The surface this binder covered on its target, a putative endopeptidase, ran from a strand and helix near the N-terminus to a group of loops presenting aromatic and polar side chains. The structures were computed, not measured, so read every effect on binding as a prediction too.

Target sequence: MAVRTTSRTNAALTRILRSAIIIGALTAGAFASTTAGASAQPLAAPSQSTHVQQVAFYSSAGSQAVGAAESKVGAPYVWGATGPSSFDCSGLVQWAYAQAGVSIPRTTYAQEAGGVPVSRGDLQPGDLVLYYGGDHVGIYAGNGTVVHAPTSGQSVTYAPVDSMPFHAARRY

Starting minibinder, 69 residues: MYDVFIDYKGLEWLFPAYKWKGKYVIPSNVYIVVNGEVKFAAEVAKDYGITEEDVIKLRKIVLEELENQ

A model of the two together, with the target as the first chain:
């Protein structure tokens, strides 16, 4: 079995982002179908009421997502899982925000492509914290900690925010 | 950081690798490359017949290869 290594380049990142955007667009289409069932489509009246509500309840959605993610501490990590009983890293984040009524994309790179950029020094509870160049994600829980689904053989848990190499953060 | 490529069961796999605090770390995300396009393996697993057992096996192989340097 042959193993080949190379330094990650902008071209490799571009490929990952293109794949995530294409897959995210298909997921967003399904999301629009499922989440719009109760009310007007987000696309139909997106700017005015959605922006105002999002701004007004920004900290509330993030606080709700943190609470949802924290309620799953001890749930097993399962590769490819999106809840409610088991999760991978981006599946936990997606599930947690869905509990707050916010749909976000499935993959870490699609999650990085959305939201509003946040610096390490401005983290607030609910912010997505991306690690390892975008190959891992958790939710900032405050007090220098994140909640995340780490990897196979482990469970949803807290970790120090700086226990993994910081890449980026996003606020939804 | 670097990308580790390995061929397995007719697919080209991509494992991101990172050296952190003197140890190699392979984050849980894994990818496949199809016709030059990188795909998030968990999202397309059913389309390509990918199982968690495959991922766990390959992660061990990749980690061992990195540690033998």
């Amino acid at each position: 079995m042959a193993v080949r290594t190379t330094s990650r380049t902008n071209a490799a990142l571009t490929r990952i982002l293109r794949s995530a955007i294409i897959i995210g667009a298909l997921t967003a289409g399904a999301f629009a179908s499922t989440t719009a069932g109760a009310s007007a489509q987000p696309l139909a009246a997106p700017s005015q009421s959605t922006h105002v509500q999002q701004v007004a309840f920004y900290s509330s959605a993030g606080s709700q997502a943190v609470g949802a993610a924290e309620s799953k501490v001890g749930a097993p990590y399962v590769w490819g899982a999106t809840g409610p009983s088991s999760f991978d890293c981006s599946g936990l984040v997606q599930w947690a925000y869905a509990q707050a009524g916010v749909s976000i994309p499935r993959t870490t790179y699609a999650q990085e492509a959305g939201g509003v950029p946040v610096s390490r020094g401005d983290l607030q509870p609910g912010d997505l914290v991306l690690y390892y160049g975008g190959d891992h994600v958790g939710i900032y829980a405050g007090n220098g900690t994140v909640v995340h689904a780490p990897t196979s053989g482990q469970s949803v848990t807290y970790a120090p925010v700086d226990s993994m190499p910081f890449h980026a953060a996003r606020r939804y | 950081m670097y990308d580790v490529f390995i061929d397995y069961k007719g697919l080209e796999w991509l494992f991101p690798a990172y050296k952190w605090k003197g140890k190699y770390v392979i984050p849980s995300n894994v990818y496949i490359v199809v016709n030059g396009e990188v795909k998030f393996a968990a999202e397309v697993a059913k389309d390509y017949g990918i199982t968690e057992e495959d991922v766990i096996k390959l992660r061990k192989i990749v980690l061992e290869e990195l540690e033998n340097q």

The binder's first strand paired with the target's through backbone hydrogen bonds, with salt bridges from binder D3 to target R8 and from binder D7 and E12 to target R4. Binder Y18, V25 and P27 lay against target Y132, while binder A41, A42, A45, I50 and V55 surrounded target W79. Each mutant was built on the best binder so far, called the baseline.

## Mutant 1: K39->R and E43->D

Introduced into the binder, K39->R and E43->D compromised the predicted affinity. Position 39, in strand 5, had no stable target contact as either residue. In helix 1, E43 had grazed target R106 and T107, and the shorter aspartate no longer did. Binder V38 also came off target R15, but these small changes left the cause uncertain.

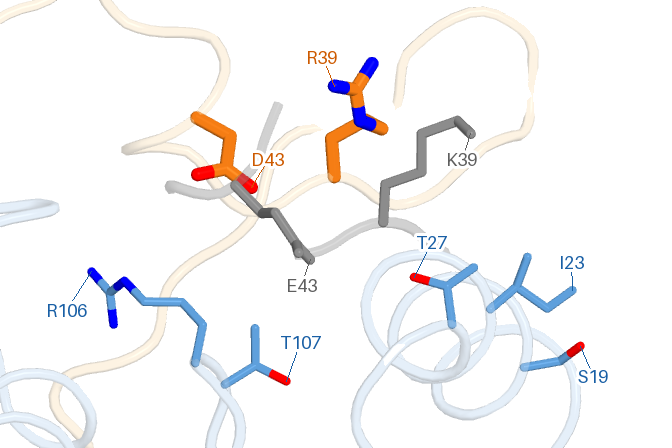
Binder K39->R and E43->D, with old side chains in gray, new ones in orange and target residues, including R106 and T107, in blue. Throughout, dashed lines are the polar contacts of just the one model drawn; the text counts only contacts that most of the models share.

## Mutant 2: V38->P and E65->N

Relative to the baseline, V38->P and E65->N seemed to favor complex formation in the model. In strand 5, proline traded valine's contacts with target R15 and S19 for packing against L13, I16 and L17, nonpolar residues suited to its ring. In helix 2, N65 stayed against target V3 and added a hydrogen bond to T5. Either change could have helped, and both were carried forward.

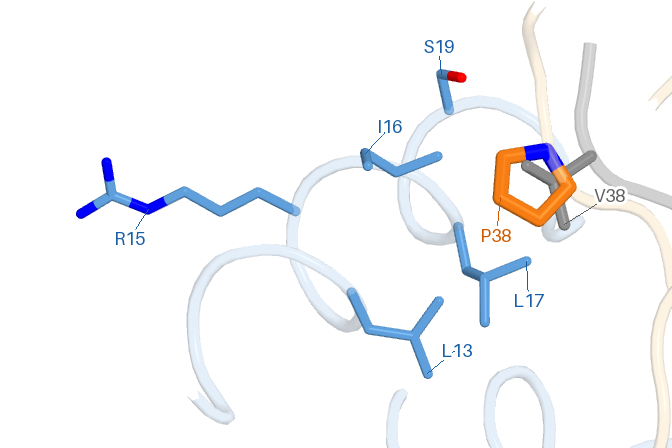
Binder V38->P with target L13, R15, I16, L17 and S19.

## Mutant 3: K39->E and E43->N

K39->E and E43->N made the predicted interaction weaker than the baseline's. Position 39 still had no lasting partner, and N43 brushed target T107 much as glutamate had. Binder P38 lost its packing against target I16, but contacts at the replaced positions did not explain the drop.

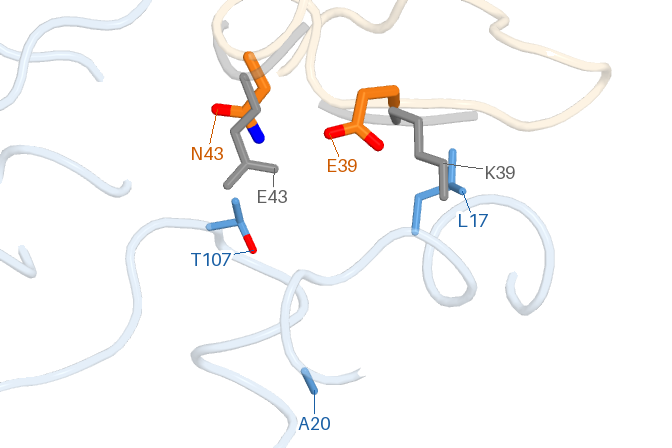
Binder K39->E and E43->N with target L17, A20 and T107.

## Mutant 4: P16->K and E37->I

Under P16->K and E37->I, modeled binding was worse. In strand 2, lysine rested against target D135 as proline had, without forming a salt bridge, while I37 in strand 5 lost a faint contact with target S19. Binder S28 also switched its hydrogen bond from target Y77 to H136. Placing opposite charges together evidently did not guarantee that they would pair.

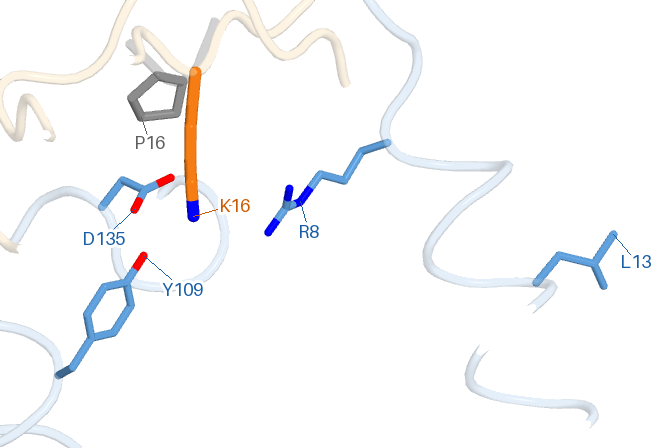
Binder P16->K with target R8, L13, Y109 and D135.

## Mutant 5: D3->E and E52->D

As a result of D3->E and E52->D, the binder gained predicted affinity. E3 preserved the strand pairing with target T6 and the salt bridge to R8. In helix 2, D52 still lay against target V78 and hydrogen-bonded to the W79 backbone, but gave up the bond to S152. Binder Y31 picked up a hydrogen bond to target Y109. With both charges conserved, a better match of side-chain length was a plausible reason. Both replacements joined the baseline.

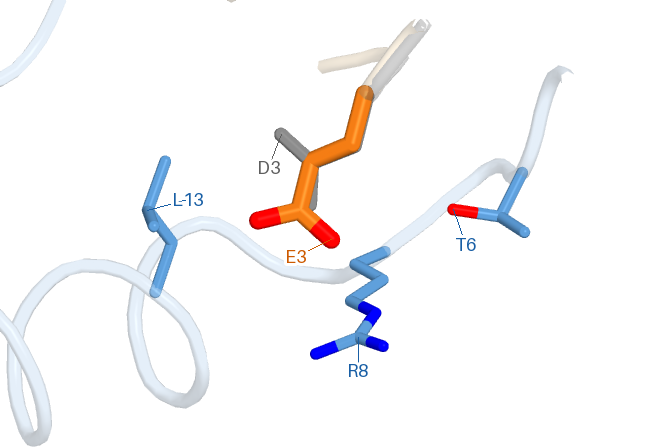
Binder D3->E with target T6, R8 and L13.

## Mutant 6: S28->N and E37->F

The binder was modified through S28->N and E37->F, and its computed affinity fell. Loop residue N28 gained hydrogen bonds to the backbones of target C89 and D135, but lost the one serine had made through its own backbone to target Y77. F37 found no partner, and binder Y31 lost its bond to target Y109. The new bonds may not have repaid those losses.

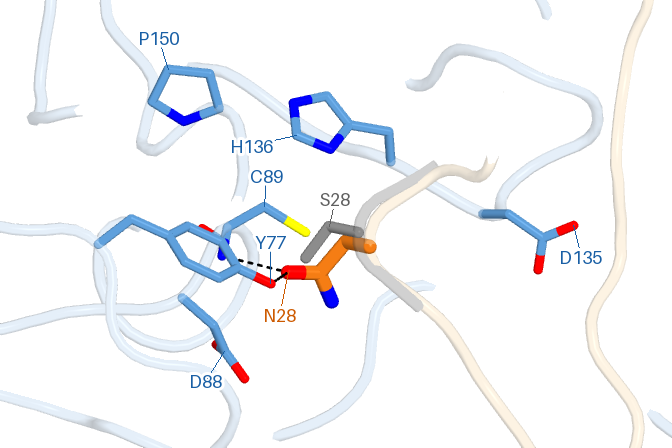
Binder S28->N with target Y77, C89, D135 and H136.

## Mutant 7: W13->F and R59->M

Introducing W13->F and R59->M gave a lower predicted affinity. In strand 2, the smaller phenylalanine lost tryptophan's contact with target W79. In helix 2, R59 had hydrogen-bonded to target Y77, T151 and S152, whereas methionine, whose side chain has no donor, only skimmed T151. Either loss could have accounted for the result.

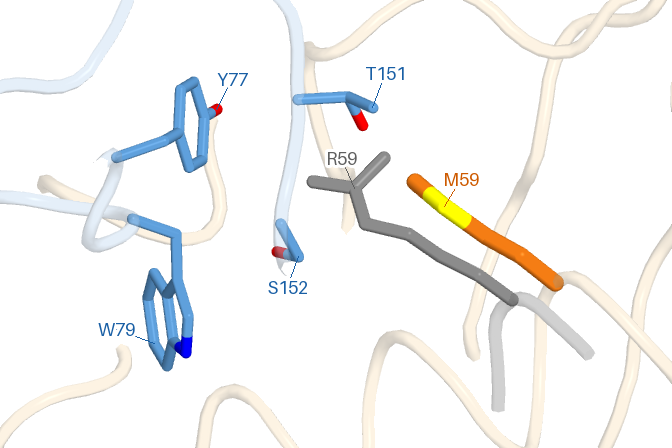
Binder R59->M with target Y77, W79, T151 and S152.

## Mutant 8: E43->K and D52->A

Against the baseline, E43->K and D52->A were predicted to strongly disfavor complex formation. K43 settled against target T107, but A52 lost the hydrogen bond to the target W79 backbone and most of the packing against V78. Removing that carboxylate was a likely cost, and a positive charge near target R106 may have added to it.

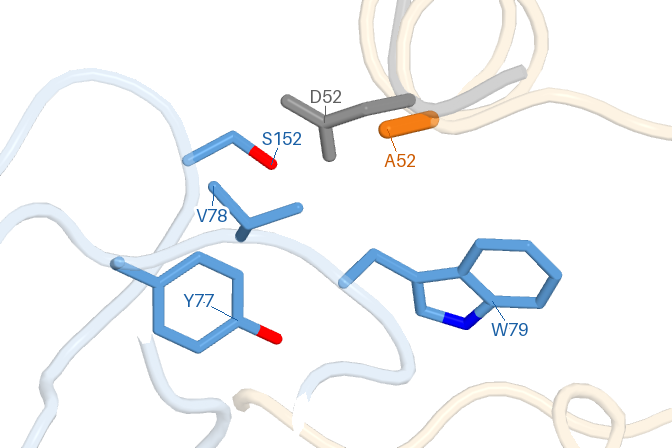
Binder D52->A with target Y77, V78, W79 and S152.

## Mutant 9: V30->P, A42->V and I61->V

V30->P, A42->V and I61->V made the modeled interaction far weaker than the baseline's. Loop position 30 remained at the fringe of target W79, V42 in helix 1 contacted target G80 as well as W79, and V61 in helix 2 still met target M1. Elsewhere, binder V4 left target T5, and binder S28 lost its backbone hydrogen bond to target Y77. Proline may have strained the loop, or the smaller V61 loosened the packing, but the direct contacts did not explain so large a drop.

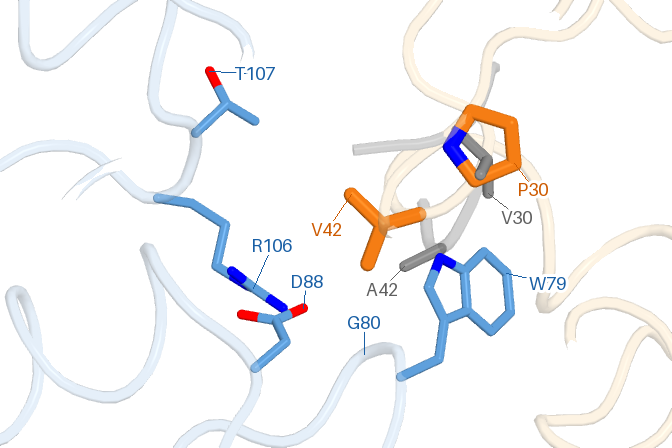
Binder V30->P and A42->V with target W79, G80, R106 and T107.

## Mutant 10: N29->T, F40->D and A42->V

With N29->T, F40->D and A42->V, predicted binding was better. Loop residue T29 kept the bonds to target T108 and D135 and added another to the D135 backbone. D40, in strand 5, stayed against target T107 but let go of R106, which binder V42 now contacted alongside target W79. An acid may have suited that arginine's surroundings, although no salt bridge appeared. All three were kept. V42 had also been in mutant 9, so its own contribution remained unclear.

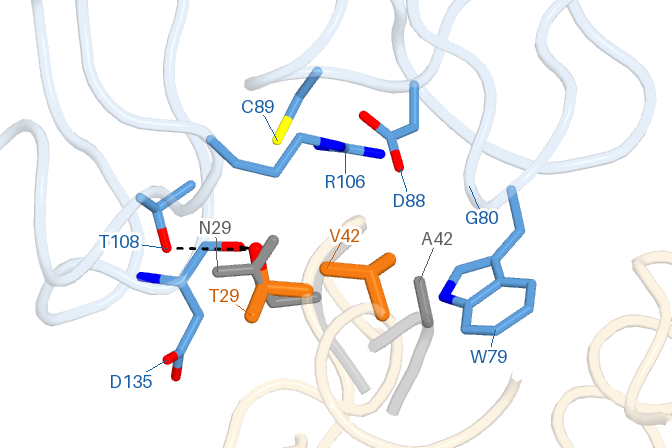
Binder N29->T and A42->V with target W79, R106, T108 and D135.

## Mutant 11: E3->D, T29->N and D52->E

As a result of E3->D, T29->N and D52->E, predicted affinity was lost. Each restored a starting residue. D3 retained the salt bridge to target R8 but shed a hydrogen bond to T6, N29 lost the backbone-to-backbone bond with target D135, and E52 lay against target W79 without, this time, bonding to its backbone. That agreed with mutants 5 and 10 without singling out a position.

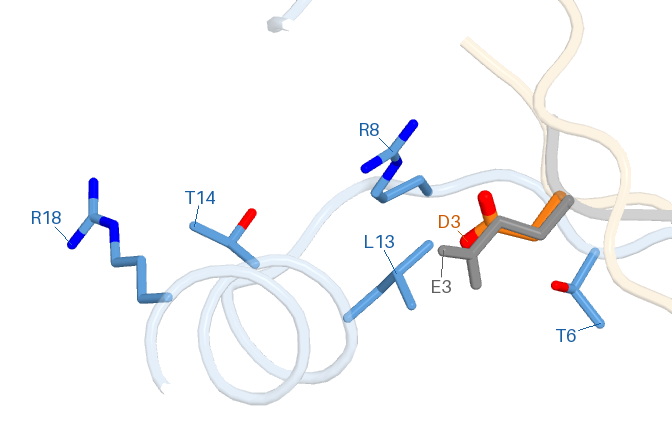
Binder E3->D with target T6, R8, L13 and T14.

## Mutant 12: L14->Y and D52->M

When the binder received L14->Y and D52->M, its expected affinity fell. Position 14, in strand 2, engaged the target as neither residue. M52 maintained the packing against target V78 but lost the hydrogen bond to the W79 backbone. As with alanine, this suggested that the site needed a good hydrogen-bond acceptor.

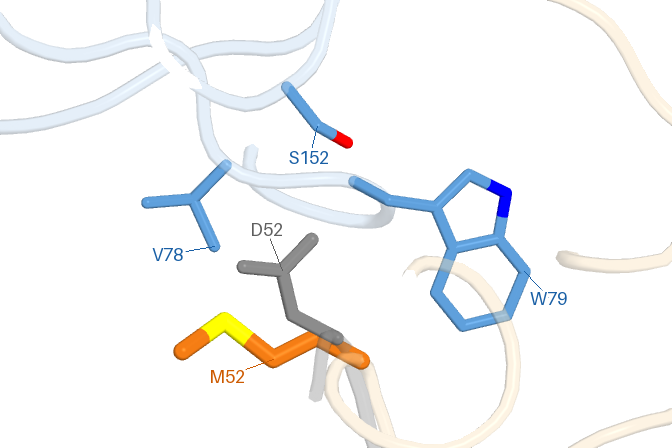
Binder D52->M with target V78, W79 and S152.

## Mutant 13: E43->R and A45->L

Placed in the binder, E43->R and A45->L reduced the computed affinity. R43 leaned on target T107 as glutamate had, while L45, also in helix 1, lost alanine's contact with target W79. Leucine may have been too large to fit beside the indole ring, though the charge reversal could also have hurt.

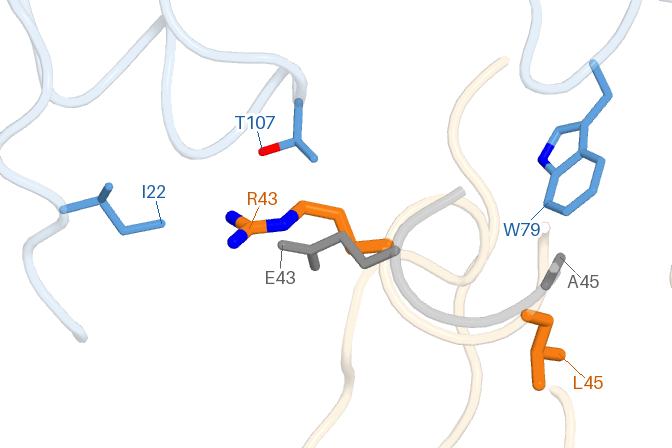
Binder E43->R and A45->L with target I22, W79 and T107.

## Mutant 14: E3->Y and L58->F

Relative to the baseline, E3->Y and L58->F seemed to disfavor the modeled complex heavily. Tyrosine lost both the salt bridge to target R8 and the backbone pairing with T6. In helix 2, F58 made only glancing contact with target M1, where leucine had packed. Both probably loosened the hold on the target's N-terminal segment.

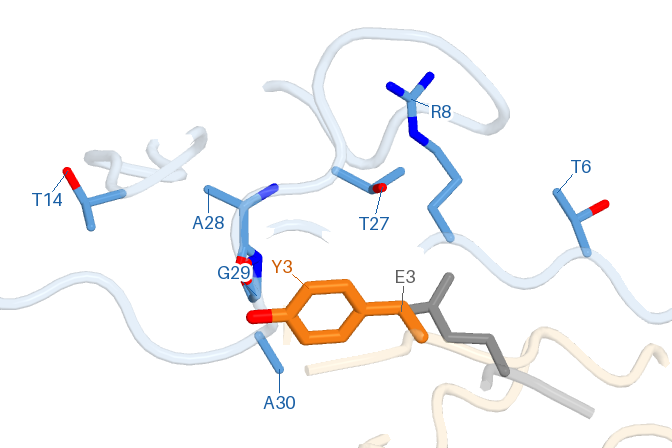
Binder E3->Y with target residues including T6, R8 and T14.

## Mutant 15: L14->F and Y18->R

L14->F and Y18->R made the predicted interaction neither clearly stronger nor weaker. F14 reached target L13. R18, also in strand 2, preserved the packing and backbone hydrogen bond with target Y132 and exchanged a hydrogen bond to D135 for a salt bridge. Arginine appeared to do much the same job as tyrosine, and the baseline stayed unchanged.

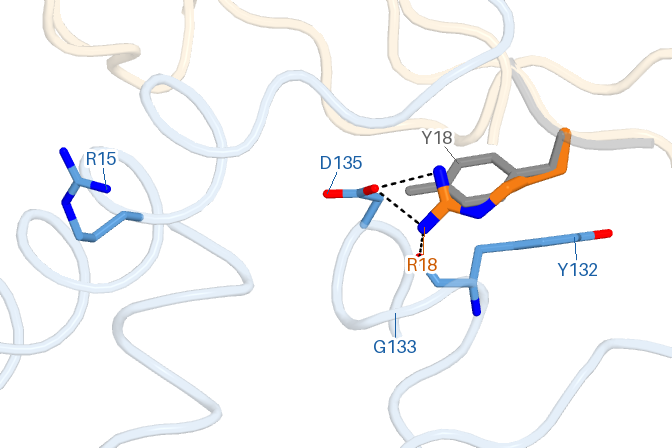
Binder Y18->R with target R15, Y132, G133 and D135.

## Mutant 16: A41->R and I61->V

Under A41->R and I61->V, predicted binding was far worse. In helix 1, R41 remained against target W79 and formed a salt bridge with D88, but came close to target R106, where repulsion may have outweighed the gain. V61 still contacted target M1. However, both mutants containing it fell sharply, so arginine could not be assigned all the blame.

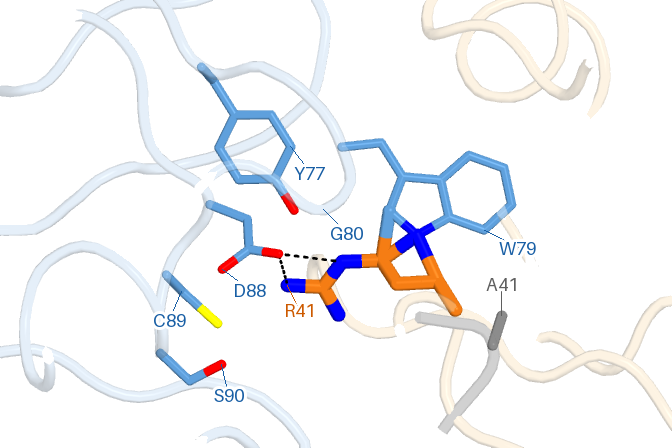
Binder A41->R with target W79, G80, D88 and C89.

## Mutant 17: Y2->F and E37->Q

With Y2->F and E37->Q, little predicted affinity was gained or lost. In strand 1, F2 lay against target S7 as tyrosine had, suggesting that the hydroxyl was dispensable. Q37 gave up only a marginal contact with target L17. Neither replacement was kept.

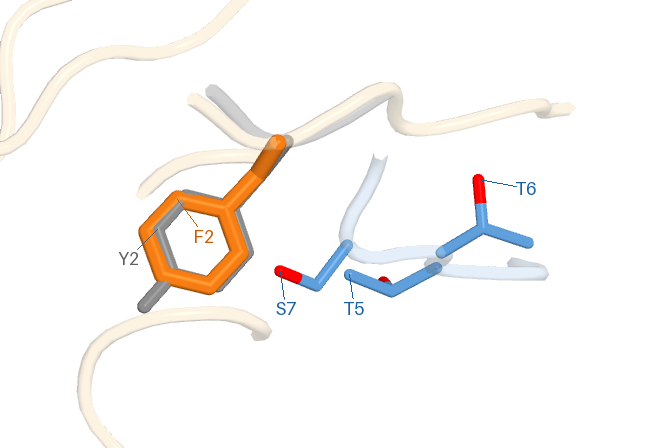
Binder Y2->F with target T5, T6 and S7.

## What the predictions favored

Mutant 10 was the best design, with far better predicted binding than the start and a confidently modeled interface. It carried D3->E, N29->T, V38->P, F40->D, A42->V, E52->D and E65->N.

Final sequence: MYEVFIDYKGLEWLFPAYKWKGKYVIPSTVYIVVNGEPKDAVEVAKDYGITDEDVIKLRKIVLENLENQ

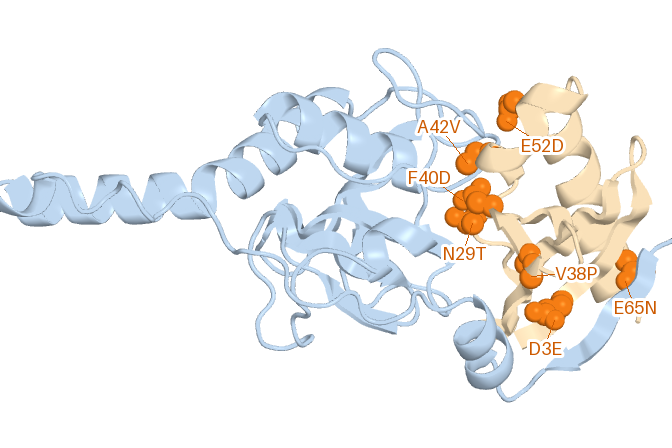
The whole final complex, with the target in pale blue, the binder in pale orange and side chains that differ from the start as orange spheres.

No replacement was tested alone, so preferences at single positions were inferences. Along the target's N-terminus, the predictions favored a paired binder strand with acids facing the arginines: binder E3 for target R8, and binder D7 and E12 for target R4. Aliphatic binder L58 and I61 covered target M1, and the amide of binder N65 bonded to target T5. Binder P38 was retained, although its packing against the target helix did not persist in the final model.

Around target W79, they favored compact nonpolar binder residues (A41, V42 and A45) and a short acceptor, D52, for the tryptophan's backbone. The neighboring loops suited hydrogen-bonding side chains, with binder S28 and R59 addressing target Y77, and binder T29 addressing target T108 and D135. Binder Y18 and W20 covered target Y132, with arginine apparently tolerated at 18.

The predictions went against mutants that put aromatics at binder positions 3 and 58, removed the polar groups at 52 or 59, enlarged 41 or 45, shortened I61 or replaced E43. Overall, they favored modest adjustments that preserved the strand pairing, the hydrogen bonds to the target's loop backbones and the close fit around target W79.